Engineer: The target is a 4-oxalocrotonate tautomerase-like domain-containing protein from Lactobacillaceae: MPYLRVRIASPKTTVTSQQVAAMLTQLAVDKLGKAGAVAAVDVHFTDPNDWFIGAKSVAETNETSFFVEIKITESTNSRDDKAAFIKSTFENMSQFFPNVSPTSYVVLQDVASDSWGYGGKTQEYRYIAGDAH

The starting design is a 92-residue minibinder: SPEARRVAREIERLKRRAQALADELEANPNVTDAQAKEGFQAFLRFVSAAGSNRGLLTPGQQAEFAAAGEDLRKRMKSLMEKLLELMRRARQ

This is the structural model for those sequences.
Amino acid sequence: MPYLRVRIASPKTTVTSQQVAAMLTQLAVDKLGKAGAVAAVDVHFTDPNDWFIGAKSVAETNETSFFVEIKITESTNSRDDKAAFIKSTFENMSQFFPNVSPTSYVVLQDVASDSWGYGGKTQEYRYIAGDAH
Amino acid sequence: SPEARRVAREIERLKRRAQALADELEANPNVTDAQAKEGFQAFLRFVSAAGSNRGLLTPGQQAEFAAAGEDLRKRMKSLMEKLLELMRRARQ
Repeated sequence: MPYLRVRIASPKTTVTSQQVAAMLTQLAVDKLGKAGAVAAVDVHFTDPNDWFIGAKSVAETNETSFFVEIKITESTNSRDDKAAFIKSTFENMSQFFPNVSPTSYVVLQDVASDSWGYGGKTQEYRYIAGDAH
Repeated sequence: SPEARRVAREIERLKRRAQALADELEANPNVTDAQAKEGFQAFLRFVSAAGSNRGLLTPGQQAEFAAAGEDLRKRMKSLMEKLLELMRRARQ
């Protein structure tokens, strides 16, 4: 049910897209109570020469930086859920990759239940029909 | 546990809020989109909290919250049908 888009710039690593996607899917389950089987995760490794913090490339500084974006249905997660997801995502990414910069972002986007969905149905429809749980 | 009791109290509060808003919407002959959205969001907060914290709930609490969630779901369905009818009449 959640949609995640992940962009990572890192020094040479053996960490795979599959490992990142599996970890983020588990965090969405554990911290946000989402259904793992319908979590979609798009992972992209960006050239470190094309990623900048303070106008310096992370290739120059030998750092990892990332942007994790997750869309969720509005009103389905508390402020505490969101804080836990942000904290755990940063911690787990820091375990996977070397030299993670504090300037790495995690964004949760609340989307109105009638404004997105999967399988051709809105989240509003799924909650009313009783098949969202 | 103290955590489990705190969580159960919060879910109970969310249930009562969702039920109160459903009552208000059902009694209102002129429900607006904003009012319906507020009621639906309260329903979502309740059922999501009950689902996400299932492991901290007793079987009795799980059954109570599931029954209330199903009742509210049916009420939200009826309110959405009422809203569609109001919109159709407003166009005529």

Where do they meet?

Analyst: Binder helix 2 lies against the target loop from Glu74 to Thr76 and the target helix carrying Glu124, Tyr127 and Ile128. Binder helix 3 meets target Ile128 and Ala129. All structures and binding outcomes here are computed predictions, not measurements.

Engineer: How does p.Gln41Glu/p.Leu44Val/p.Arg45Lys/p.Arg73Gly compare with the start, our incumbent?

Analyst: Binder Gln41, Leu44 and Arg45 all touch target Ser75, while binder Arg73 hydrogen-bonds to the target's Ile128 backbone. Predicted affinity decreases sharply. No reliable pose emerges, and no single substitution can be blamed.

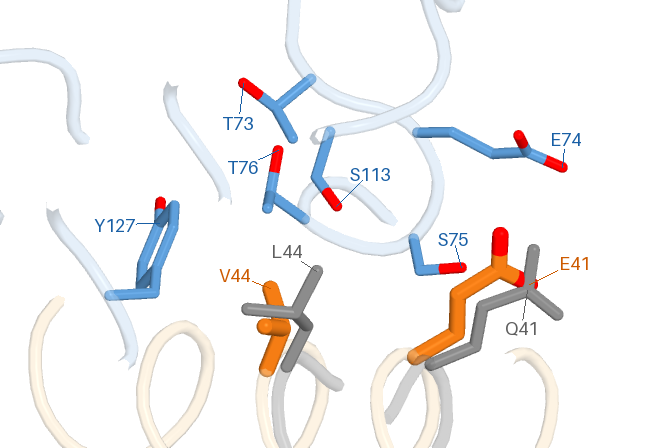
Substitutions p.Leu44Val/p.Gln41Glu are laid onto the earlier pose near target Glu74, Ser75 and Tyr127, with old side chains gray, new ones orange and target residues blue. Only one of the repeated predictions is pictured each time, with dashes for its possible hydrogen bonds; a bond that most other predictions lack is treated as absent in the text.

Engineer: What about p.Arg73Glu alone?

Analyst: Besides its backbone bond, the arginine rests against target Ile128 and Ala129. There is a large decrease in predicted affinity, with no dependable pose. Glutamate cannot donate that bond, and its charge may suit the carbonyls at this helix end poorly.

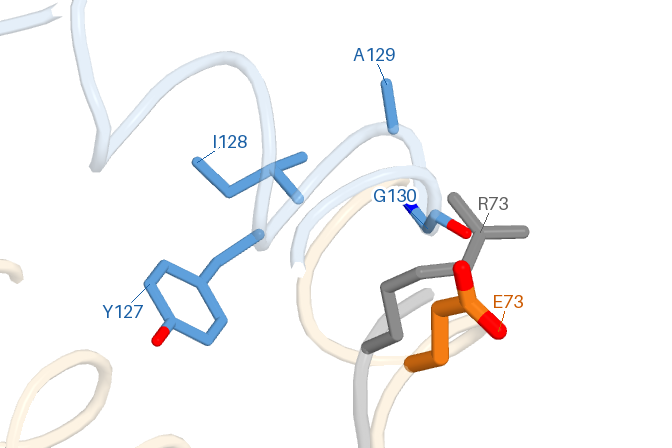
Substitution p.Arg73Glu appears beside target Ile128 and Ala129.

Engineer: And p.Phe40Ala/p.Leu44Lys?

Analyst: Binder Phe40 covers target Glu124 and Ile128, and binder Leu44 touches target Ser75, Thr76 and Tyr127. Predicted affinity decreases steeply. The placement is uncertain, plausibly because two central hydrophobic side chains go at once.

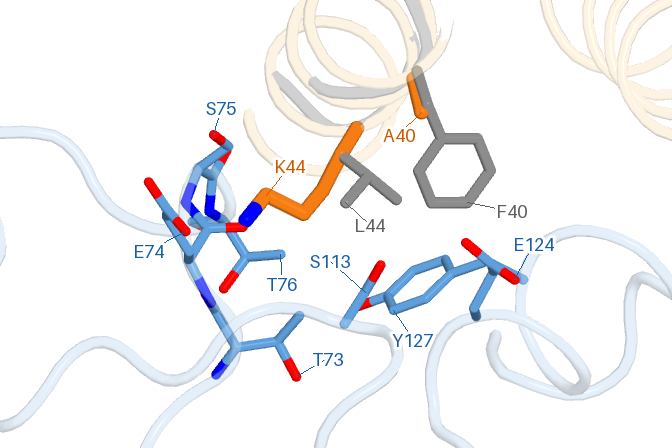
Substitutions p.Phe40Ala/p.Leu44Lys are overlaid on the earlier pose near target Ser75, Glu124 and Tyr127.

Engineer: What does p.Gln41Lys/p.Arg73Pro do?

Analyst: The glutamine hydrogen-bonds to target Glu74, and the arginine to target Ile128. Predicted affinity is about unchanged, so the incumbent stays. Lysine forms a salt bridge with target Glu74, and proline still touches Ile128 without the bond. Binder Phe43 and Val47 gain contact with target Tyr127, while binder Met80 loses target Ile128. The gains may offset the losses.

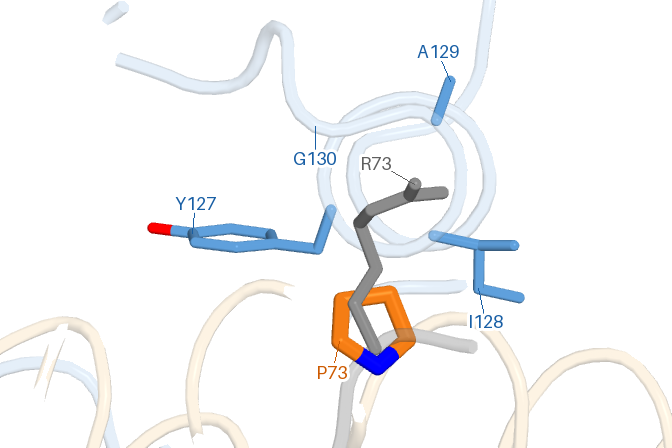
Substitution p.Arg73Pro is shown with target Tyr127 through Gly130.

Engineer: How about p.Leu44Phe/p.Val47Ile/p.Ser52Asp/p.Lys77Tyr?

Analyst: The leucine sits between the target's loop and Tyr127, and the valine has no steady contact. The serine grazes target Leu32 and Gly33, and the lysine leans on target Ile128. Predicted affinity decreases greatly, leaving no trustworthy pose. Crowding at binder position 44 or the new charge at 52 could contribute.

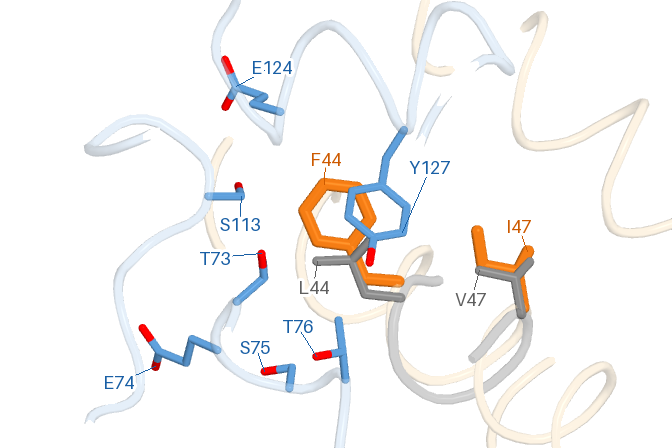
Substitutions p.Leu44Phe/p.Val47Ile appear near target Ser75, Thr76 and Tyr127.

Engineer: And p.Arg45Leu/p.Ser48Met?

Analyst: The arginine lies against target Ser75 and the serine against Thr76. Predicted affinity decreases. No pose is convincing, though this polar loop may be a poor match for two hydrophobic replacements.

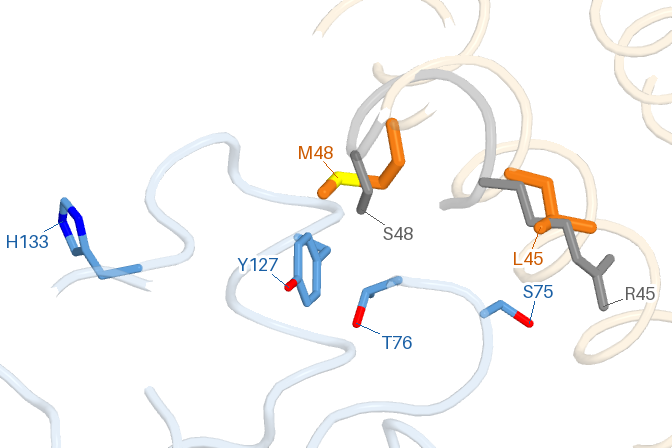
Substitutions p.Arg45Leu/p.Ser48Met are drawn with target Ser75 and Thr76.

Engineer: What happens with p.Lys37Thr/p.Arg45Lys/p.Arg73Val/p.Lys77Met?

Analyst: Binder Lys37 skims target Ala112, binder Arg45 meets target Ser75, and the other two share target Ile128. The variant brings a large decrease in predicted affinity. Without a reliable pose, the cause stays unresolved.

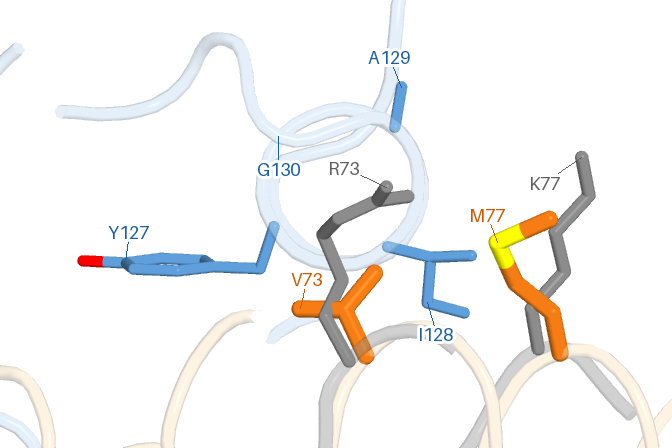
Substitutions p.Arg73Val/p.Lys77Met are placed on the earlier pose beside target Ile128 and Ala129.

Engineer: And with p.Phe40Lys/p.Gln41Ile/p.Leu44Gln/p.Ser52Leu?

Analyst: In order, the old residues touch target Ile128, Glu74, Tyr127 and, faintly, Leu32. Predicted affinity decreases sharply, and the binder has no settled placement. Polar replacements at binder positions 40 and 44 probably remove useful hydrophobic packing.

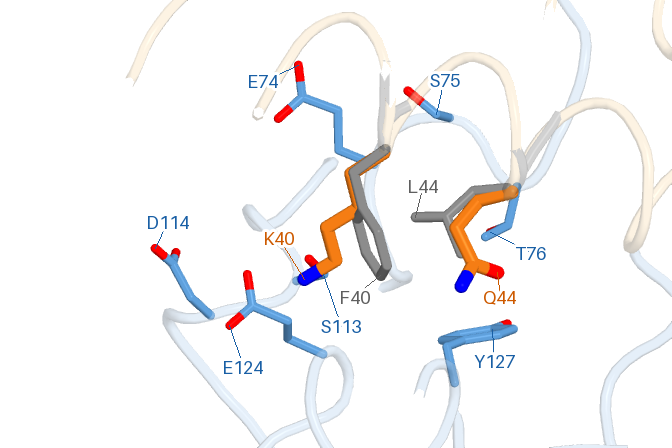
Substitutions p.Phe40Lys/p.Leu44Gln are overlaid on the earlier pose near target Ser75, Glu124 and Tyr127.

Engineer: What about p.Ser48Asp by itself?

Analyst: The serine sits against target Thr76. Predicted affinity decreases greatly, with no credible pose. A larger, charged group may be hard to accommodate so close to the loop, where it would have to shed water.

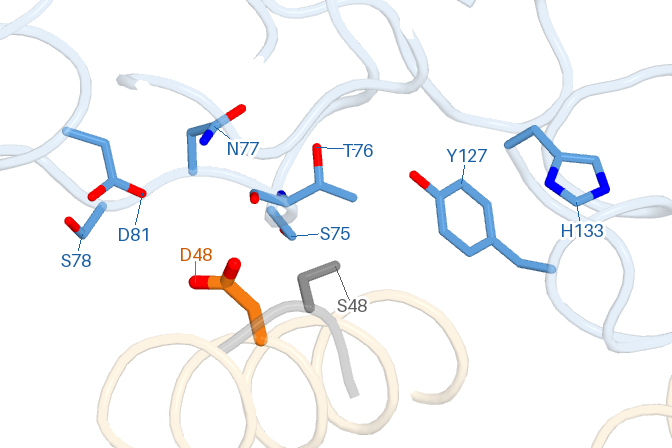
Substitution p.Ser48Asp appears with target Thr76, Asn77 and Asp81.

Engineer: And p.Ala36Tyr?

Analyst: This alanine on binder helix 2 makes no lasting target contact. Predicted affinity increases, and the variant becomes the incumbent. Tyrosine only brushes target Glu124 and Ile128. It may shelter the interface edge, but such light contact explains little.

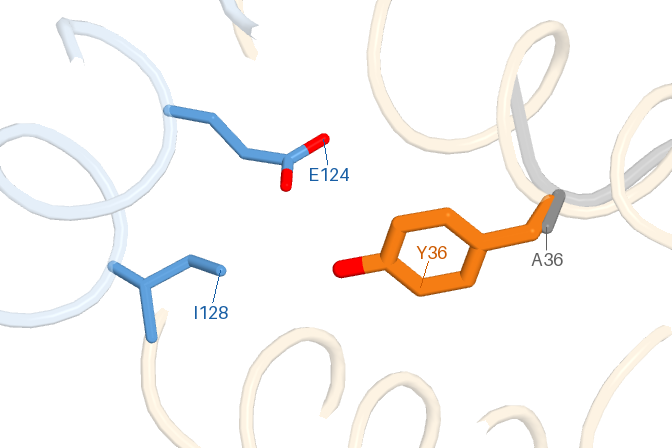
Substitution p.Ala36Tyr is shown beside target Glu124 and Ile128.

Engineer: With that tyrosine carried forward, how does p.Phe40Asn/p.Phe43Tyr/p.Gly55Ala/p.Ala66Arg fare?

Analyst: Binder Phe40 covers target Glu124 and Ile128, binder Phe43 grazes target Tyr127, and the others lack steady contacts. Predicted affinity decreases. The new asparagine hydrogen-bonds to target Ser113, and the new tyrosine to the target's Tyr127 backbone. Those bonds may not repay the packing lost at binder position 40.

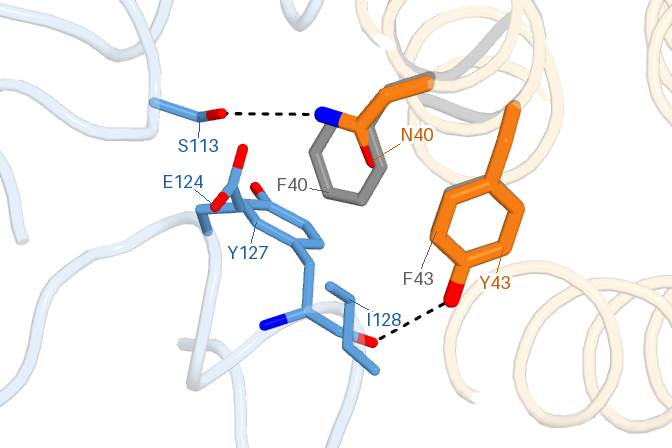
Substitutions p.Phe40Asn/p.Phe43Tyr appear with target Ser113, Glu124, Tyr127 and Ile128.

Engineer: What of p.Arg45His/p.Arg73Gln?

Analyst: Both arginines pack and hydrogen-bond, the first at target Ser75 and the second at Ile128. A steep decrease in predicted affinity follows. Histidine hardly reaches target Ser75, glutamine keeps the backbone bond but loses target Ala129, and binder Leu44 loses target Thr76. Looser packing across both patches is a plausible cause.

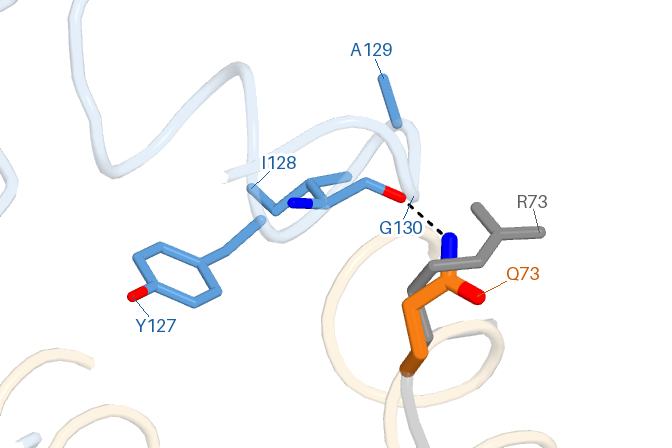
Substitution p.Arg73Gln is drawn beside target Ile128 and Ala129.

Engineer: And p.Gln41Arg/p.Ser52Met?

Analyst: The glutamine bonds to target Glu74 and touches Ser75, while the serine only skims target Leu32 and Gly33. Predicted affinity increases greatly, making this the incumbent. Arginine lies against target Glu74 and Ser75, and methionine settles onto target Leu32. That added hydrophobic contact may help, though neither substitution is tested alone.

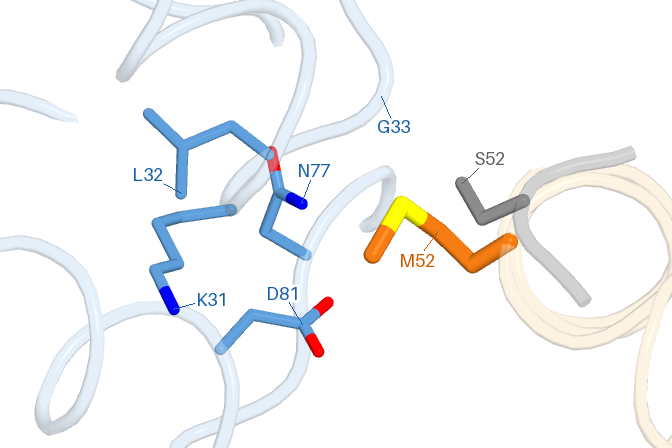
Substitution p.Ser52Met appears near target Lys31, Leu32 and Gly33.

Engineer: From there, what does p.Phe40Met/p.Val47Ile/p.Lys77Phe/p.Met80Tyr do?

Analyst: The phenylalanine touches target Ser113, Glu124 and Ile128, the valine has no steady partner, and the lysine and methionine each meet target Ile128. Predicted affinity increases, and all four substitutions join the incumbent. Binder Met40 keeps target Glu124 and Ile128, and binder Ile47 reaches target Tyr127. Both new rings cover target Tyr125 and Ile128, with phenylalanine adding Ala129 and tyrosine Glu124. Broader coverage of the target helix probably outweighs a hydrogen bond lost between binder Arg45 and target Ser75.

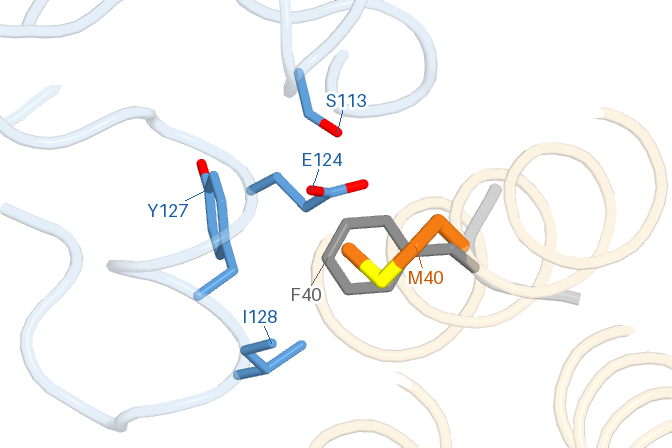
Substitution p.Phe40Met is shown with target Ser113, Glu124, Tyr127 and Ile128.

Engineer: How does p.Ser48Met fare alone?

Analyst: The serine still rests on target Thr76. Predicted affinity decreases. Methionine keeps that contact, binder Arg45 regains its bond to target Ser75, and binder Met52 reaches target Asp81. These contacts do not explain the loss, although the position may prefer a small residue.

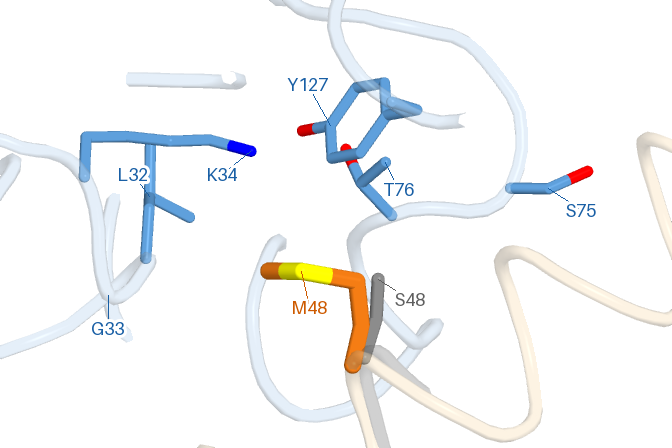
Substitution p.Ser48Met appears near target Leu32, Ser75 and Thr76.

Engineer: And p.Phe77Met?

Analyst: The ring spans target Tyr125, Ile128 and Ala129. Predicted affinity holds about level, and the incumbent keeps phenylalanine. Methionine touches the same residues, suggesting that hydrophobic reach matters more here than aromaticity.

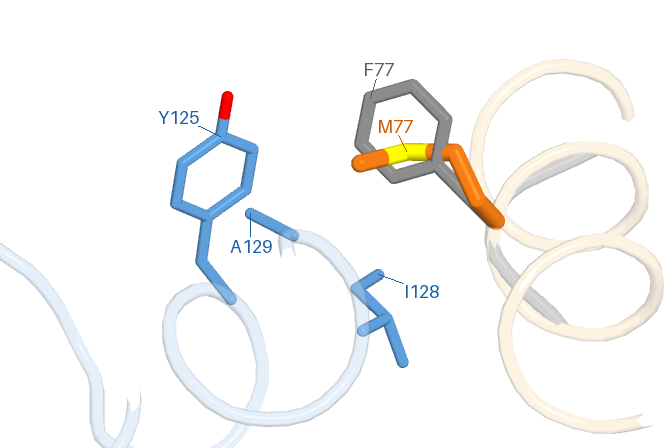
Substitution p.Phe77Met is drawn with target Tyr125, Ile128 and Ala129.

Engineer: What about p.Arg41Asn/p.Arg45Gln/p.Ser48Leu/p.Arg73Trp?

Analyst: The first three line target Glu74, Ser75 and Thr76, and binder Arg73 runs along target Ile128 to Gly130. Predicted affinity decreases sharply, with no dependable pose. Disturbing the loop and helix contacts together may be responsible.

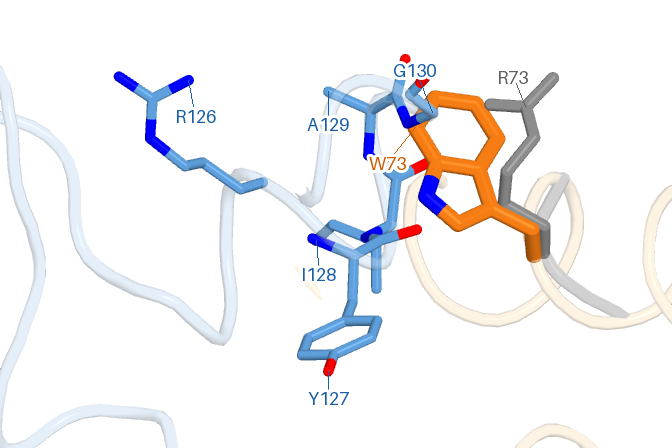
Substitution p.Arg73Trp is laid onto the earlier pose beside target Arg126 through Gly130.

Engineer: And p.Tyr36Lys?

Analyst: The tyrosine only grazes target Glu124 and Ile128. The decrease in predicted affinity is large. Lysine finds no steady contact, and binder Lys37 loses its salt bridge to target Asp114, though binder Arg41 gains one with target Glu74. The ring may help position its neighbours, since its own contacts seem too slight to explain this.

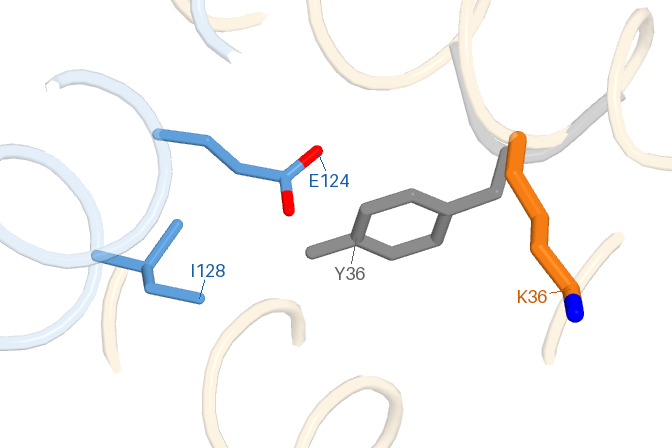
Substitution p.Tyr36Lys appears beside target Glu124 and Ile128.

Engineer: How about p.Lys37Asn/p.Met40Lys/p.Arg45Gln/p.Met52Leu?

Analyst: The lysine pairs with target Asp114 and the arginine meets target Ser75. Binder Met40 covers target Glu124 and Ile128, and binder Met52 target Leu32. Predicted affinity decreases. The new lysine bonds to target Ser113 and pairs with Glu124 but leaves Ile128, and the Asp114 bridge disappears. Glutamine and leucine keep the old contacts, the latter adding target Asp81. Binder Arg41 and Tyr80 lose target Glu74 and Tyr125, respectively. The new contacts apparently fail to cover these losses.

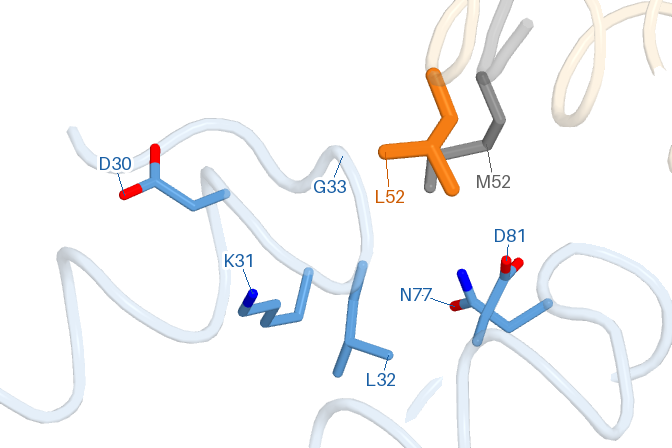
Substitution p.Met52Leu is shown with target Leu32 and Asp81.

Engineer: Which design ranks best overall?

Analyst: The incumbent carrying p.Ala36Tyr/p.Phe40Met/p.Gln41Arg/p.Val47Ile/p.Ser52Met/p.Lys77Phe/p.Met80Tyr, whose predicted affinity is far above the start's. Its sequence is: SPEARRVAREIERLKRRAQALADELEANPNVTDAQYKEGMRAFLRFISAAGMNRGLLTPGQQAEFAAAGEDLRKRMFSLYEKLLELMRRARQ

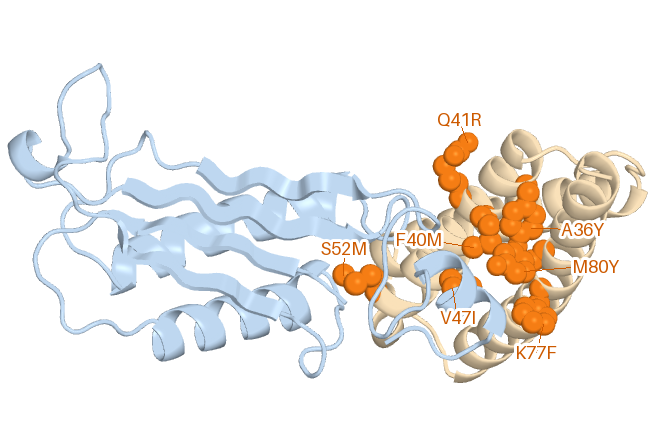
The whole final complex shows the target in pale blue and the binder in pale orange, with side chains that differ from the start as orange spheres.

Engineer: So what does this target want from a binder?

Analyst: The predictions favor broad hydrophobic coverage of the target helix from Glu124 to Ala129. On the binder, that means methionine or phenylalanine at 40, leucine at 44, isoleucine at 47, phenylalanine or methionine at 77, and tyrosine at 80, with Met52 reaching separately to target Leu32. Most of that evidence comes from combined substitutions, whereas tyrosine at 36 is supported by single ones.

Around this core, they favor binder Lys37 opposite target Asp114, and binder Arg41, Arg45 and a small Ser48 along the target loop from Glu74 to Thr76. Binder Arg73 suits the end of the target helix, although proline is tolerated there alongside lysine at 41.

They disfavor aspartate or bulk at binder position 48, glutamate at 73, lysine at 36, and variants that trade hydrophobic packing at 40 or 44 for polar groups, even when new hydrogen bonds form.